Target, a Rieske domain-containing protein: MDTAAGLPFETGVRPEDCQERGHHPLRTPWGEYALHAHAGRFVAAPAWCPHMRGPLWEGTRHEDELACPWHGWRYSLEDGHCTWTPDEEEGHECEALALLQVVTGPEGTLQILPPATGP

Starting binder, a nanobody (VHH): QVQLVETGGGLVQAGGSLRLSCAASGNTLSNYNVGWFRQAPGKQRELVAAIQSDGGTDYADSVKGRFTISRDNTKGSVYLQMNSLKPEDTAVYYCAAFQFVGSTGVEYYWGRGTQVTVSS

Modelled complex:
Amino acid sequence: MDTAAGLPFETGVRPEDCQERGHHPLRTPWGEYALHAHAGRFVAAPAWCPHMRGPLWEGTRHEDELACPWHGWRYSLEDGHCTWTPDEEEGHECEALALLQVVTGPEGTLQILPPATGP
Amino acid sequence: QVQLVETGGGLVQAGGSLRLSCAASGNTLSNYNVGWFRQAPGKQRELVAAIQSDGGTDYADSVKGRFTISRDNTKGSVYLQMNSLKPEDTAVYYCAAFQFVGSTGVEYYWGRGTQVTVSS
């Protein structure tokens, strides 16, 4: 539903049931995303690592960072920027995660907001 | 703060038609992306039709060809024309309006809902 990409996506997930680790991937109009607890609320991060599409949703948490289980690339859940890559990846550009905002919908389940389009 | 009001719900026999309206109190929906959602008892709320601020529309597969979402930018209202209604369309129908404000702010409003009941 391409036009639905301008509206929040209903996940059906309740805040009390969302774990700090990534939730199972959700198909959204903007790609596959997983929910993560962060700073007393929630964010949606791409389910797959931008590096080699490793399963970031299964990644480990280090406070506000999420680490991909394949090559250990780490990303901030605050703004998505890459915080660490292994030395053997020196010179490779680390693409930031495109994080999406999450709100609680009228029924108490989590909803993922569309990406900002500006201005 | 914007309040959305849905009107046009009611009882109708299968095969019939209803037209729902969504209006914002003291404001216009012209710049919002607007969606019609429905929720049957015991089920999750689902998006059935959406209209973007630029006029683009889309529909859930279960209603394509039967429902039409439209916008009247002069009145600032959004409509859902529901034709060929089936008992499985029975639900409370809600409109929701969404837009970004600046780089990170949002406006996101829901209506109170209107009951649609389709008898067999």

Residues are numbered sequentially along each chain, not by an antibody scheme. The site consisted mostly of target loops, covering the N-terminal stretch from Met1 to Gly12 and the C-terminal region from Gln101 to Ala116, where Val103 and Gln111 lie in strands. The nanobody's CDR1 and CDR2 faced the N-terminal stretch, CDR3 reached both regions, and framework residues Gln39 and Arg45 engaged the target's Glu107.

All structures and binding changes were computational predictions, and none was confirmed by measurement. Each candidate was made from and compared with the baseline, the best design up to that point.

## Candidate 1

Two CDR3 mutations were combined, Thr104 to Ala and Tyr108 to Glu. The backbone of Thr104 had hydrogen-bonded to target Gln101, while Tyr108 had rested on target Pro8 and Val103 and hydrogen-bonded to Gln111. The pair was predicted to be harmful and was dropped. No reliable binding pose emerged. A carboxylate probably suited the nonpolar patch poorly, although the two effects could not be separated.

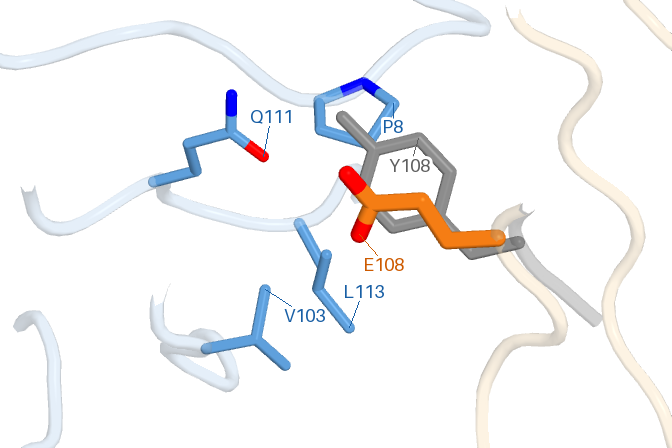
Tyr108 to Glu, laid onto the baseline pose near Pro8, Val103 and Gln111, with the old side chain gray, the new one orange and target residues blue. The close-ups each come from a single predicted structure, whose polar contacts are dashed; a bond that most other predictions lack is treated as absent in the text.

## Candidate 2

The mutation was Phe98 to Leu in CDR3, where the ring had contacted target Pro8, Leu113 and Pro114. Predicted affinity was higher, and this candidate became the baseline. Leu98 kept Pro8 and Pro114 and exchanged Leu113 for Leu7, which the binder's Ala50 now also contacted. The smaller hydrophobic side chain may have let target Leu7 settle more closely against the nanobody.

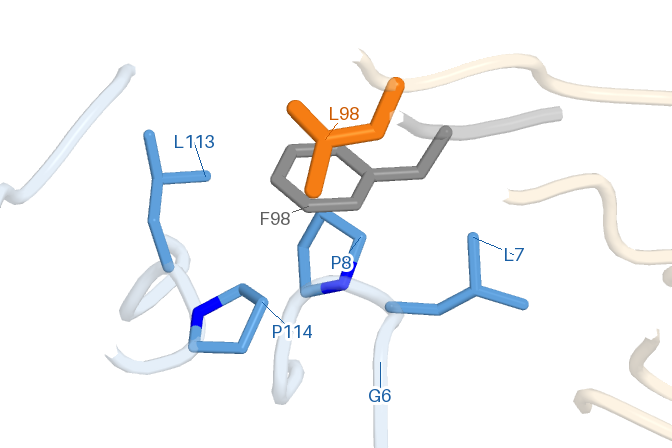
Phe98 to Leu, with target Leu7, Pro8, Leu113 and Pro114.

## Candidate 3

In CDR1, Val34 to Tyr replaced a residue that only grazed target Leu7. The candidate ranked far lower and was discarded. The complex could not be modelled with confidence. This position usually points into a nanobody's core, so the large ring may have disturbed the support for CDR1.

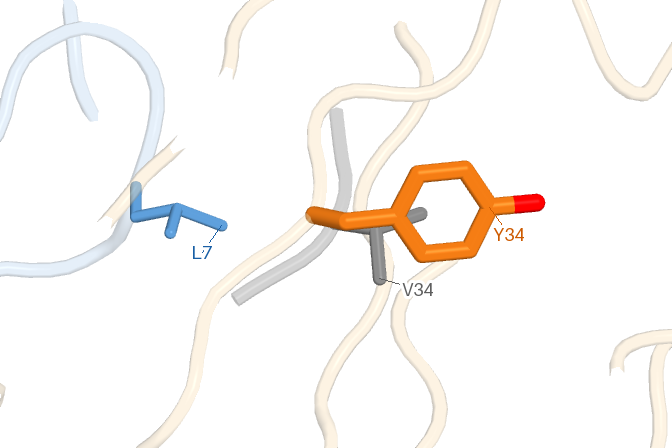
Val34 to Tyr beside target Leu7.

## Candidate 4

Asp58 to Ser removed a charge from CDR2, at a residue in marginal contact with target Asp2 and Thr3. It was predicted to be harmless but no better, so the baseline was retained. Ser58 brushed target Met1, Asp2, Ala4 and Ala5. The binder's Phe37 gained contact with target Leu7, and Ala50 with Ala5, but Thr104 lost its hydrogen bond to Gln101. These changes may have offset one another.

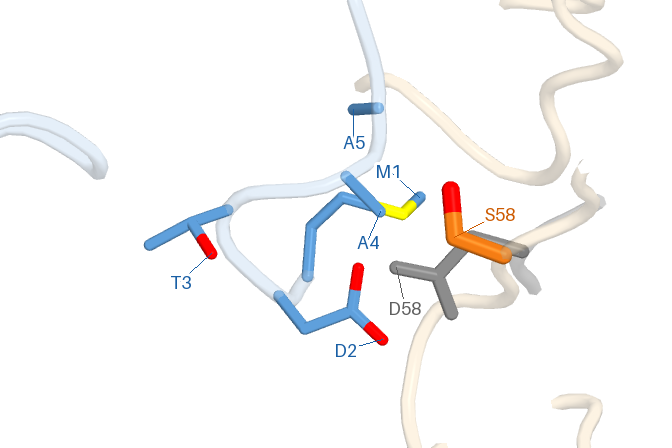
Asp58 to Ser, with target residues Met1 to Ala5.

## Candidate 5

Ala50 to Arg altered a CDR2 residue that sat against target Leu7. Computed binding went down sharply, and Ala50 was kept. The model found no dependable placement for the binder. A long, charged side chain probably could not fit where a methyl group had met the leucine.

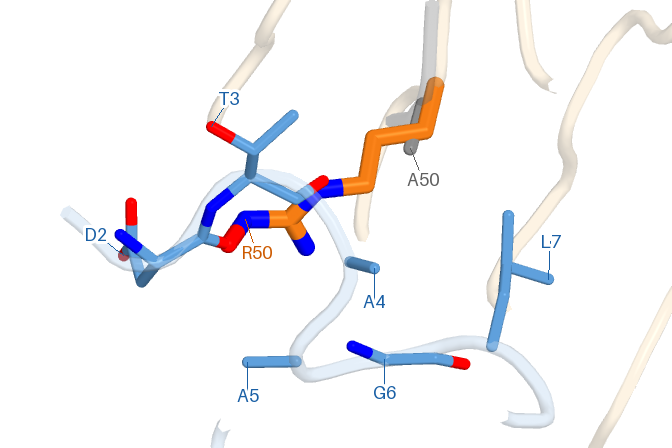
Ala50 to Arg, with target residues Asp2 to Leu7.

## Candidate 6

Gly35 to Asp added a side chain at a CDR1 position that lightly touched target Leu7. The mutation was predicted to be very harmful and was not adopted. The binding pose became uncertain. Glycine likely left room for Leu7, whereas aspartate would crowd it and bring a charge into nonpolar surroundings.

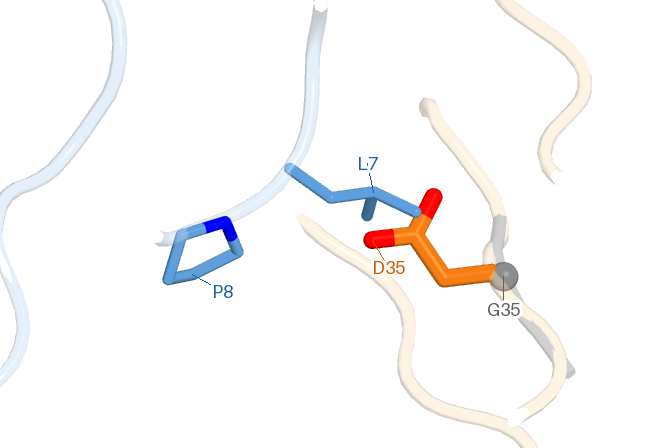
Gly35 to Asp, laid onto the baseline pose near target Leu7 and Pro8.

## Candidate 7

Tyr108 to His changed the CDR3 ring that lay on target Pro8 and Val103 and hydrogen-bonded to Gln111. Predicted affinity was much lower, leaving the baseline in place. No convincing complex was obtained. Histidine, like the glutamate tried earlier, may have been too polar for this patch, and aromatic character alone did not appear sufficient.

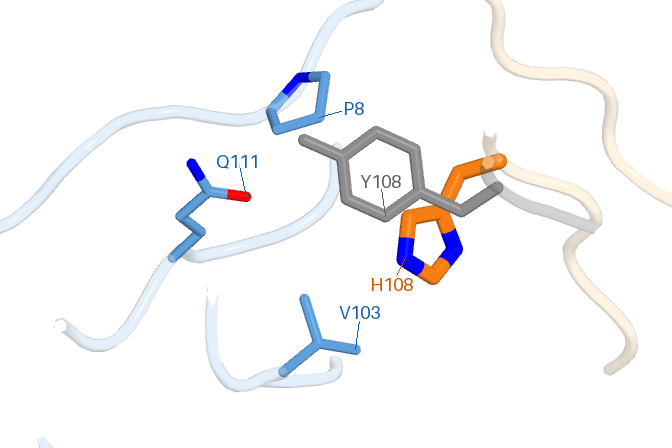
Tyr108 to His, with target Pro8, Val103 and Gln111.

## Candidate 8

Asn33 to Leu was made in CDR1, where the asparagine had lain against target Gly6 and hydrogen-bonded to its backbone. The modelled interface deteriorated severely, and the mutation was rejected. The binder no longer had a well-defined pose. Leucine is similar in size, but its side chain cannot hydrogen-bond, which suggested that the bond helped to fix the target's N-terminal loop.

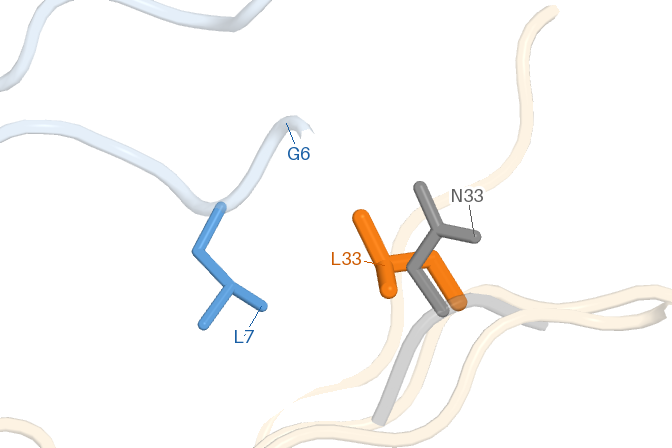
Asn33 to Leu beside target Gly6 and Leu7.

## Candidate 9

Val34 to Tyr and Gly35 to Asp were tested together, at adjacent CDR1 positions that had each made slight contact with target Leu7. The candidate ranked far below the baseline and was set aside. Its pose was unresolved, as with each mutation alone, so neither appeared to compensate for the other.

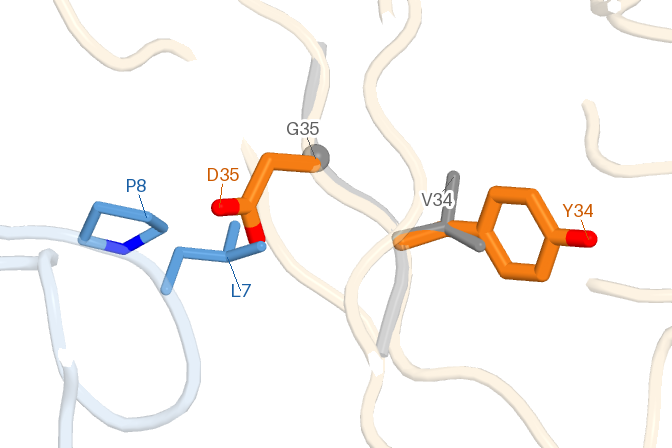
Val34 to Tyr and Gly35 to Asp, laid onto the baseline pose near target Leu7 and Pro8.

## Candidate 10

Tyr108 to Leu put an aliphatic side chain at the CDR3 position that had contacted target Pro8, Val103 and Gln111. The mutation was predicted to be helpful and entered the baseline. Leu108 retained only Pro8. Elsewhere, framework Gln44 met target Glu10 and hydrogen-bonded to its backbone, and the binder's Asp58 bonded to the backbone of Thr3. The tyrosine's hydrogen bond was therefore dispensable. Nonpolar cover for Pro8 seemed to matter more, and a small shift of the binder may have allowed the new bonds.

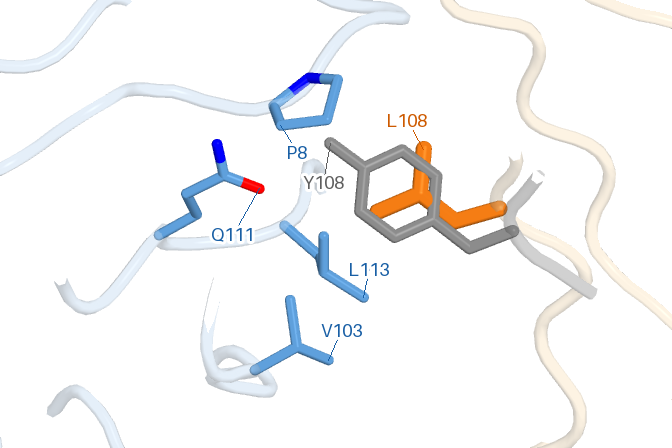
Tyr108 to Leu, with target Pro8, Val103, Gln111 and Leu113.

## Candidate 11

Asn33 to Leu in CDR1 was paired with Phe100 to Tyr in CDR3. Asn33 had hydrogen-bonded to the backbone of target Gly6, and Phe100 had covered Pro114, Pro115 and Ala116. Computed binding fell steeply, and neither mutation was kept. The model gave no trustworthy pose. Leu33 alone had already done the same, so little could be learned about Tyr100.

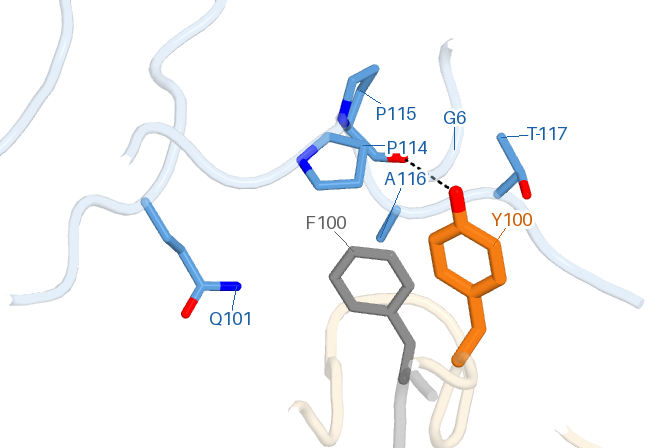
Phe100 to Tyr, with target Pro114, Pro115, Ala116 and Thr117.

## Candidate 12

Val106 to Leu lengthened a CDR3 side chain that contacted target Leu113. Predicted affinity was lower, so the valine stayed. Leu106 still met Leu113, but the backbone hydrogen bond from the binder's Thr104 to target Gln101 disappeared. The extra bulk may have nudged this part of CDR3 away from the target.

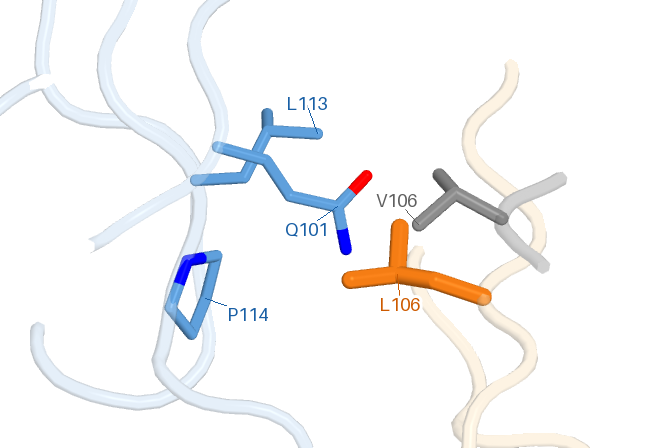
Val106 to Leu, with target Gln101, Leu113 and Pro114.

## Candidate 13

This candidate carried Tyr59 to Lys in CDR2 and Ala96 to Leu in CDR3. The original residues had only skimmed target Asp2 and Leu7, respectively. The modelled interface deteriorated, and the baseline was unchanged. Lys59 grazed target Met1 and Leu96 reached Pro8, but the binder's Gln44 and Asp58 lost their hydrogen bonds to the backbone of Glu10 and Thr3. Added bulk at position 96 may have shifted the target's loop, though neither mutation was tested alone.

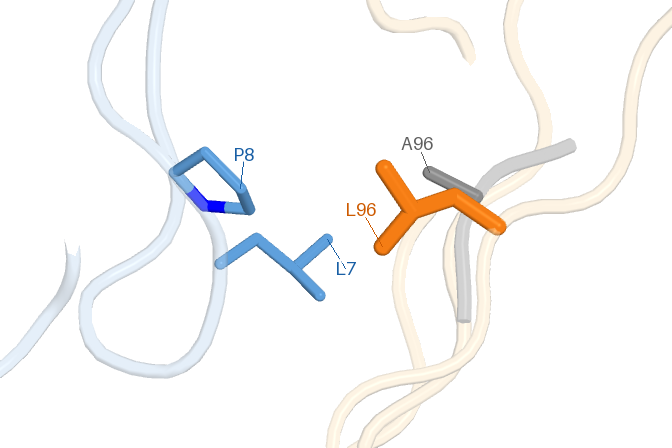
Ala96 to Leu beside target Leu7 and Pro8.

## Candidate 14

Gln52 to Lys and Asp58 to Ser were combined in CDR2. Gln52 had brushed target Ala5 and Gly6. Asp58 had contacted target Asp2 and Thr3 and hydrogen-bonded to the Thr3 backbone, with its negative charge close to that of Asp2. Computed binding went up, and both mutations were carried forward.

Lys52 settled against target Ala5 and Ser58 against Asp2, while the binder's Leu98 lost contact with Pro8. Removing an acid and adding a base plausibly suited the acidic N-terminal end, although Lys52 formed no salt bridge. Ser58 alone had been neutral on an earlier baseline and Lys52 was not tested alone, so the gain could be assigned only to the pair.

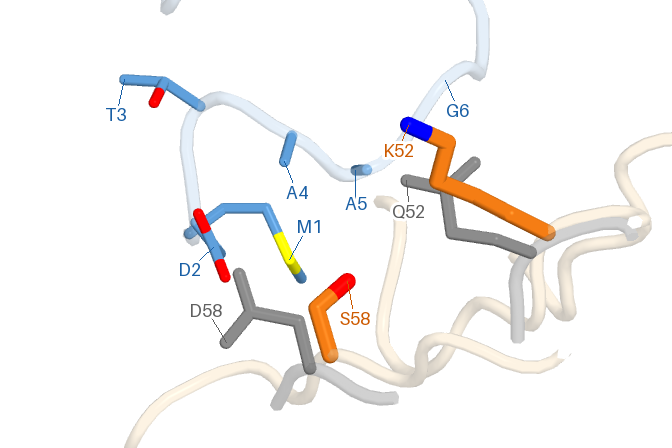
Gln52 to Lys and Asp58 to Ser, with target residues Met1 to Gly6.

## Candidate 15

Ala50 to Arg in CDR2 was joined by Phe100 to Pro in CDR3. Ala50 had contacted target Ala5 and Leu7, and Phe100 had lain across Pro114 to Ala116. The combination was predicted to be strongly harmful and was abandoned. No credible pose was found. Arg50 had been enough to cause this earlier, so the effect of the proline remained unknown.

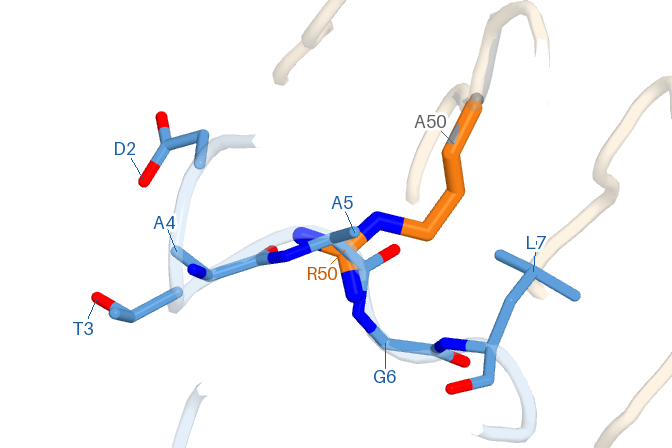
Ala50 to Arg, laid onto the baseline pose near target residues Asp2 to Leu7.

## Candidate 16

The mutations were Tyr59 to Trp in CDR2 and Leu108 to Met in CDR3. Tyr59 had no persistent target contact, and Leu108 rested on target Pro8. The candidate ranked lower and was not retained. Trp59 made glancing contact with target Met1, and Met108 still met Pro8. The contacts did not explain the decline or show which mutation caused it.

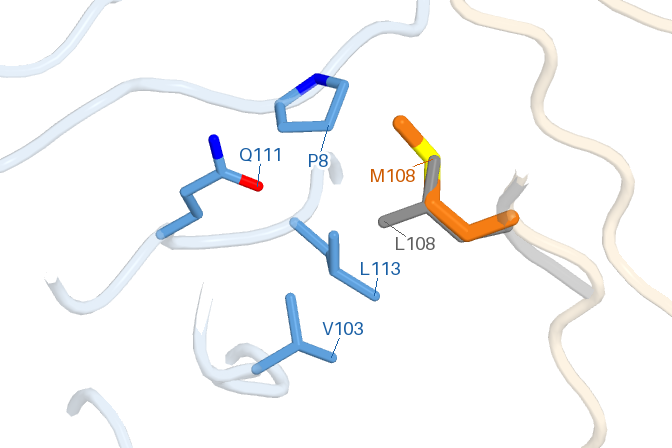
Leu108 to Met, with target Pro8, Val103, Gln111 and Leu113.

## Candidate 17

Tyr59 to Arg in CDR2 accompanied Phe100 to Ser in CDR3. Tyr59 had made no lasting contact, whereas Phe100 had covered target Pro114, Pro115 and Ala116. Predicted affinity was lower, and both original residues were kept. Arg59 only grazed target Asp2, and Ser100 only Thr117. The binder's Leu98 regained target Pro8, but Ala50 lost Leu7. Uncovering the prolines was a likely cost, although it was not isolated from the change at position 59.

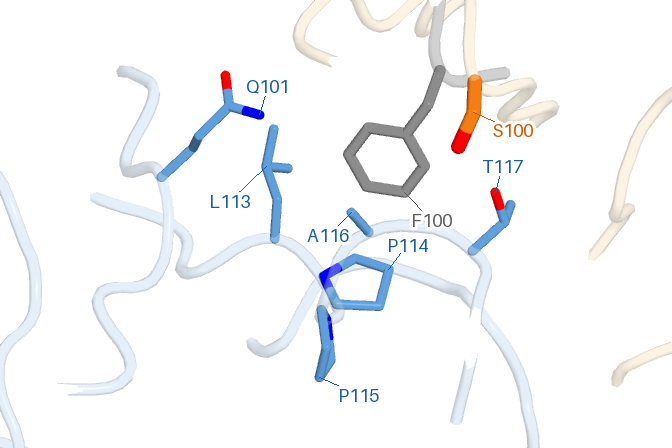
Phe100 to Ser, with target residues Leu113 to Thr117.

## Candidate 18

Ala50 to Leu enlarged the CDR2 residue in contact with target Ala5 and Leu7. Computed binding went down, and the alanine was retained. Leu50 kept Leu7 but lost Ala5. Together with the more severe result for arginine, this suggested a tight space that favored a small, nonpolar side chain.

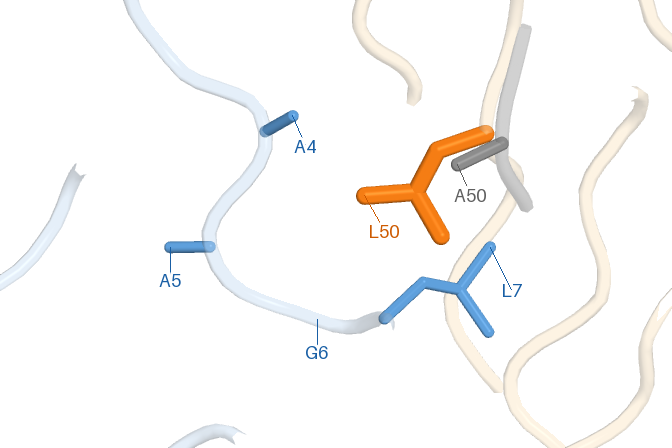
Ala50 to Leu, with target residues Ala4 to Leu7.

## Candidate 19

Gly35 to Phe in CDR1 was combined with Leu98 to Ile in CDR3. Gly35 had lightly touched target Leu7, and Leu98 had contacted Leu7 and Pro114. The modelled interface deteriorated greatly, and both mutations were dropped. The binder could not be placed with any certainty. Crowding of Leu7 by the ring would agree with the result for aspartate at position 35, but a contribution from Ile98 could not be excluded.

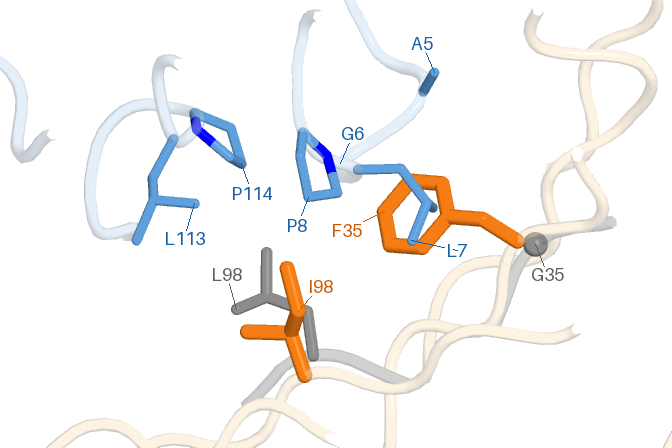
Gly35 to Phe and Leu98 to Ile, laid onto the baseline pose near target Leu7, Pro8 and Pro114.

## Final design and target preferences

The best design was candidate 14: QVQLVETGGGLVQAGGSLRLSCAASGNTLSNYNVGWFRQAPGKQRELVAAIKSDGGTSYADSVKGRFTISRDNTKGSVYLQMNSLKPEDTAVYYCAALQFVGSTGVELYWGRGTQVTVSS

It carried Gln52 to Lys, Asp58 to Ser, Phe98 to Leu and Tyr108 to Leu. It ranked far above the starting design, and its interface was predicted with confidence.

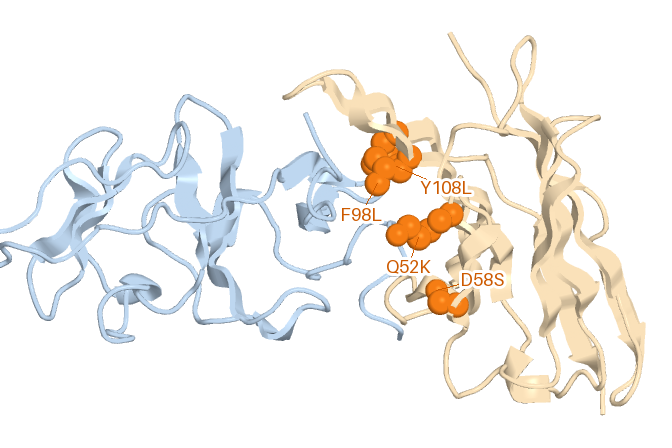
The final complex, with the target pale blue, the binder pale orange and side chains that differ from the start as orange spheres.

The predictions favored a close, nonpolar fit around the target's Leu7 and Pro8. The binder's Phe37, Leu47, Ala50 and Leu98 surrounded Leu7, with Gly35 apparently leaving room for it. Leucine was preferred to phenylalanine at position 98, and to tyrosine or histidine at position 108, over Pro8. Asn33 supplied a hydrogen bond to the Gly6 backbone, and the pairing of Lys52 with Ser58 was favored near Ala5 and Asp2.

In the target's C-terminal region, the models favored keeping the binder's Phe100 over Pro114 to Ala116, a compact Val106 against Leu113, and the Thr104 backbone bond to Gln101. Framework Gln39 and Arg45 held target Glu107 by a hydrogen bond and a salt bridge, and Trp110 rested on target Pro106, although these three positions were never varied.

The predictions argued against larger or charged side chains at binder positions 34, 35 and 50, added bulk at 106, strongly polar residues at 108, and loss of the hydrogen-bonding side chain at 33.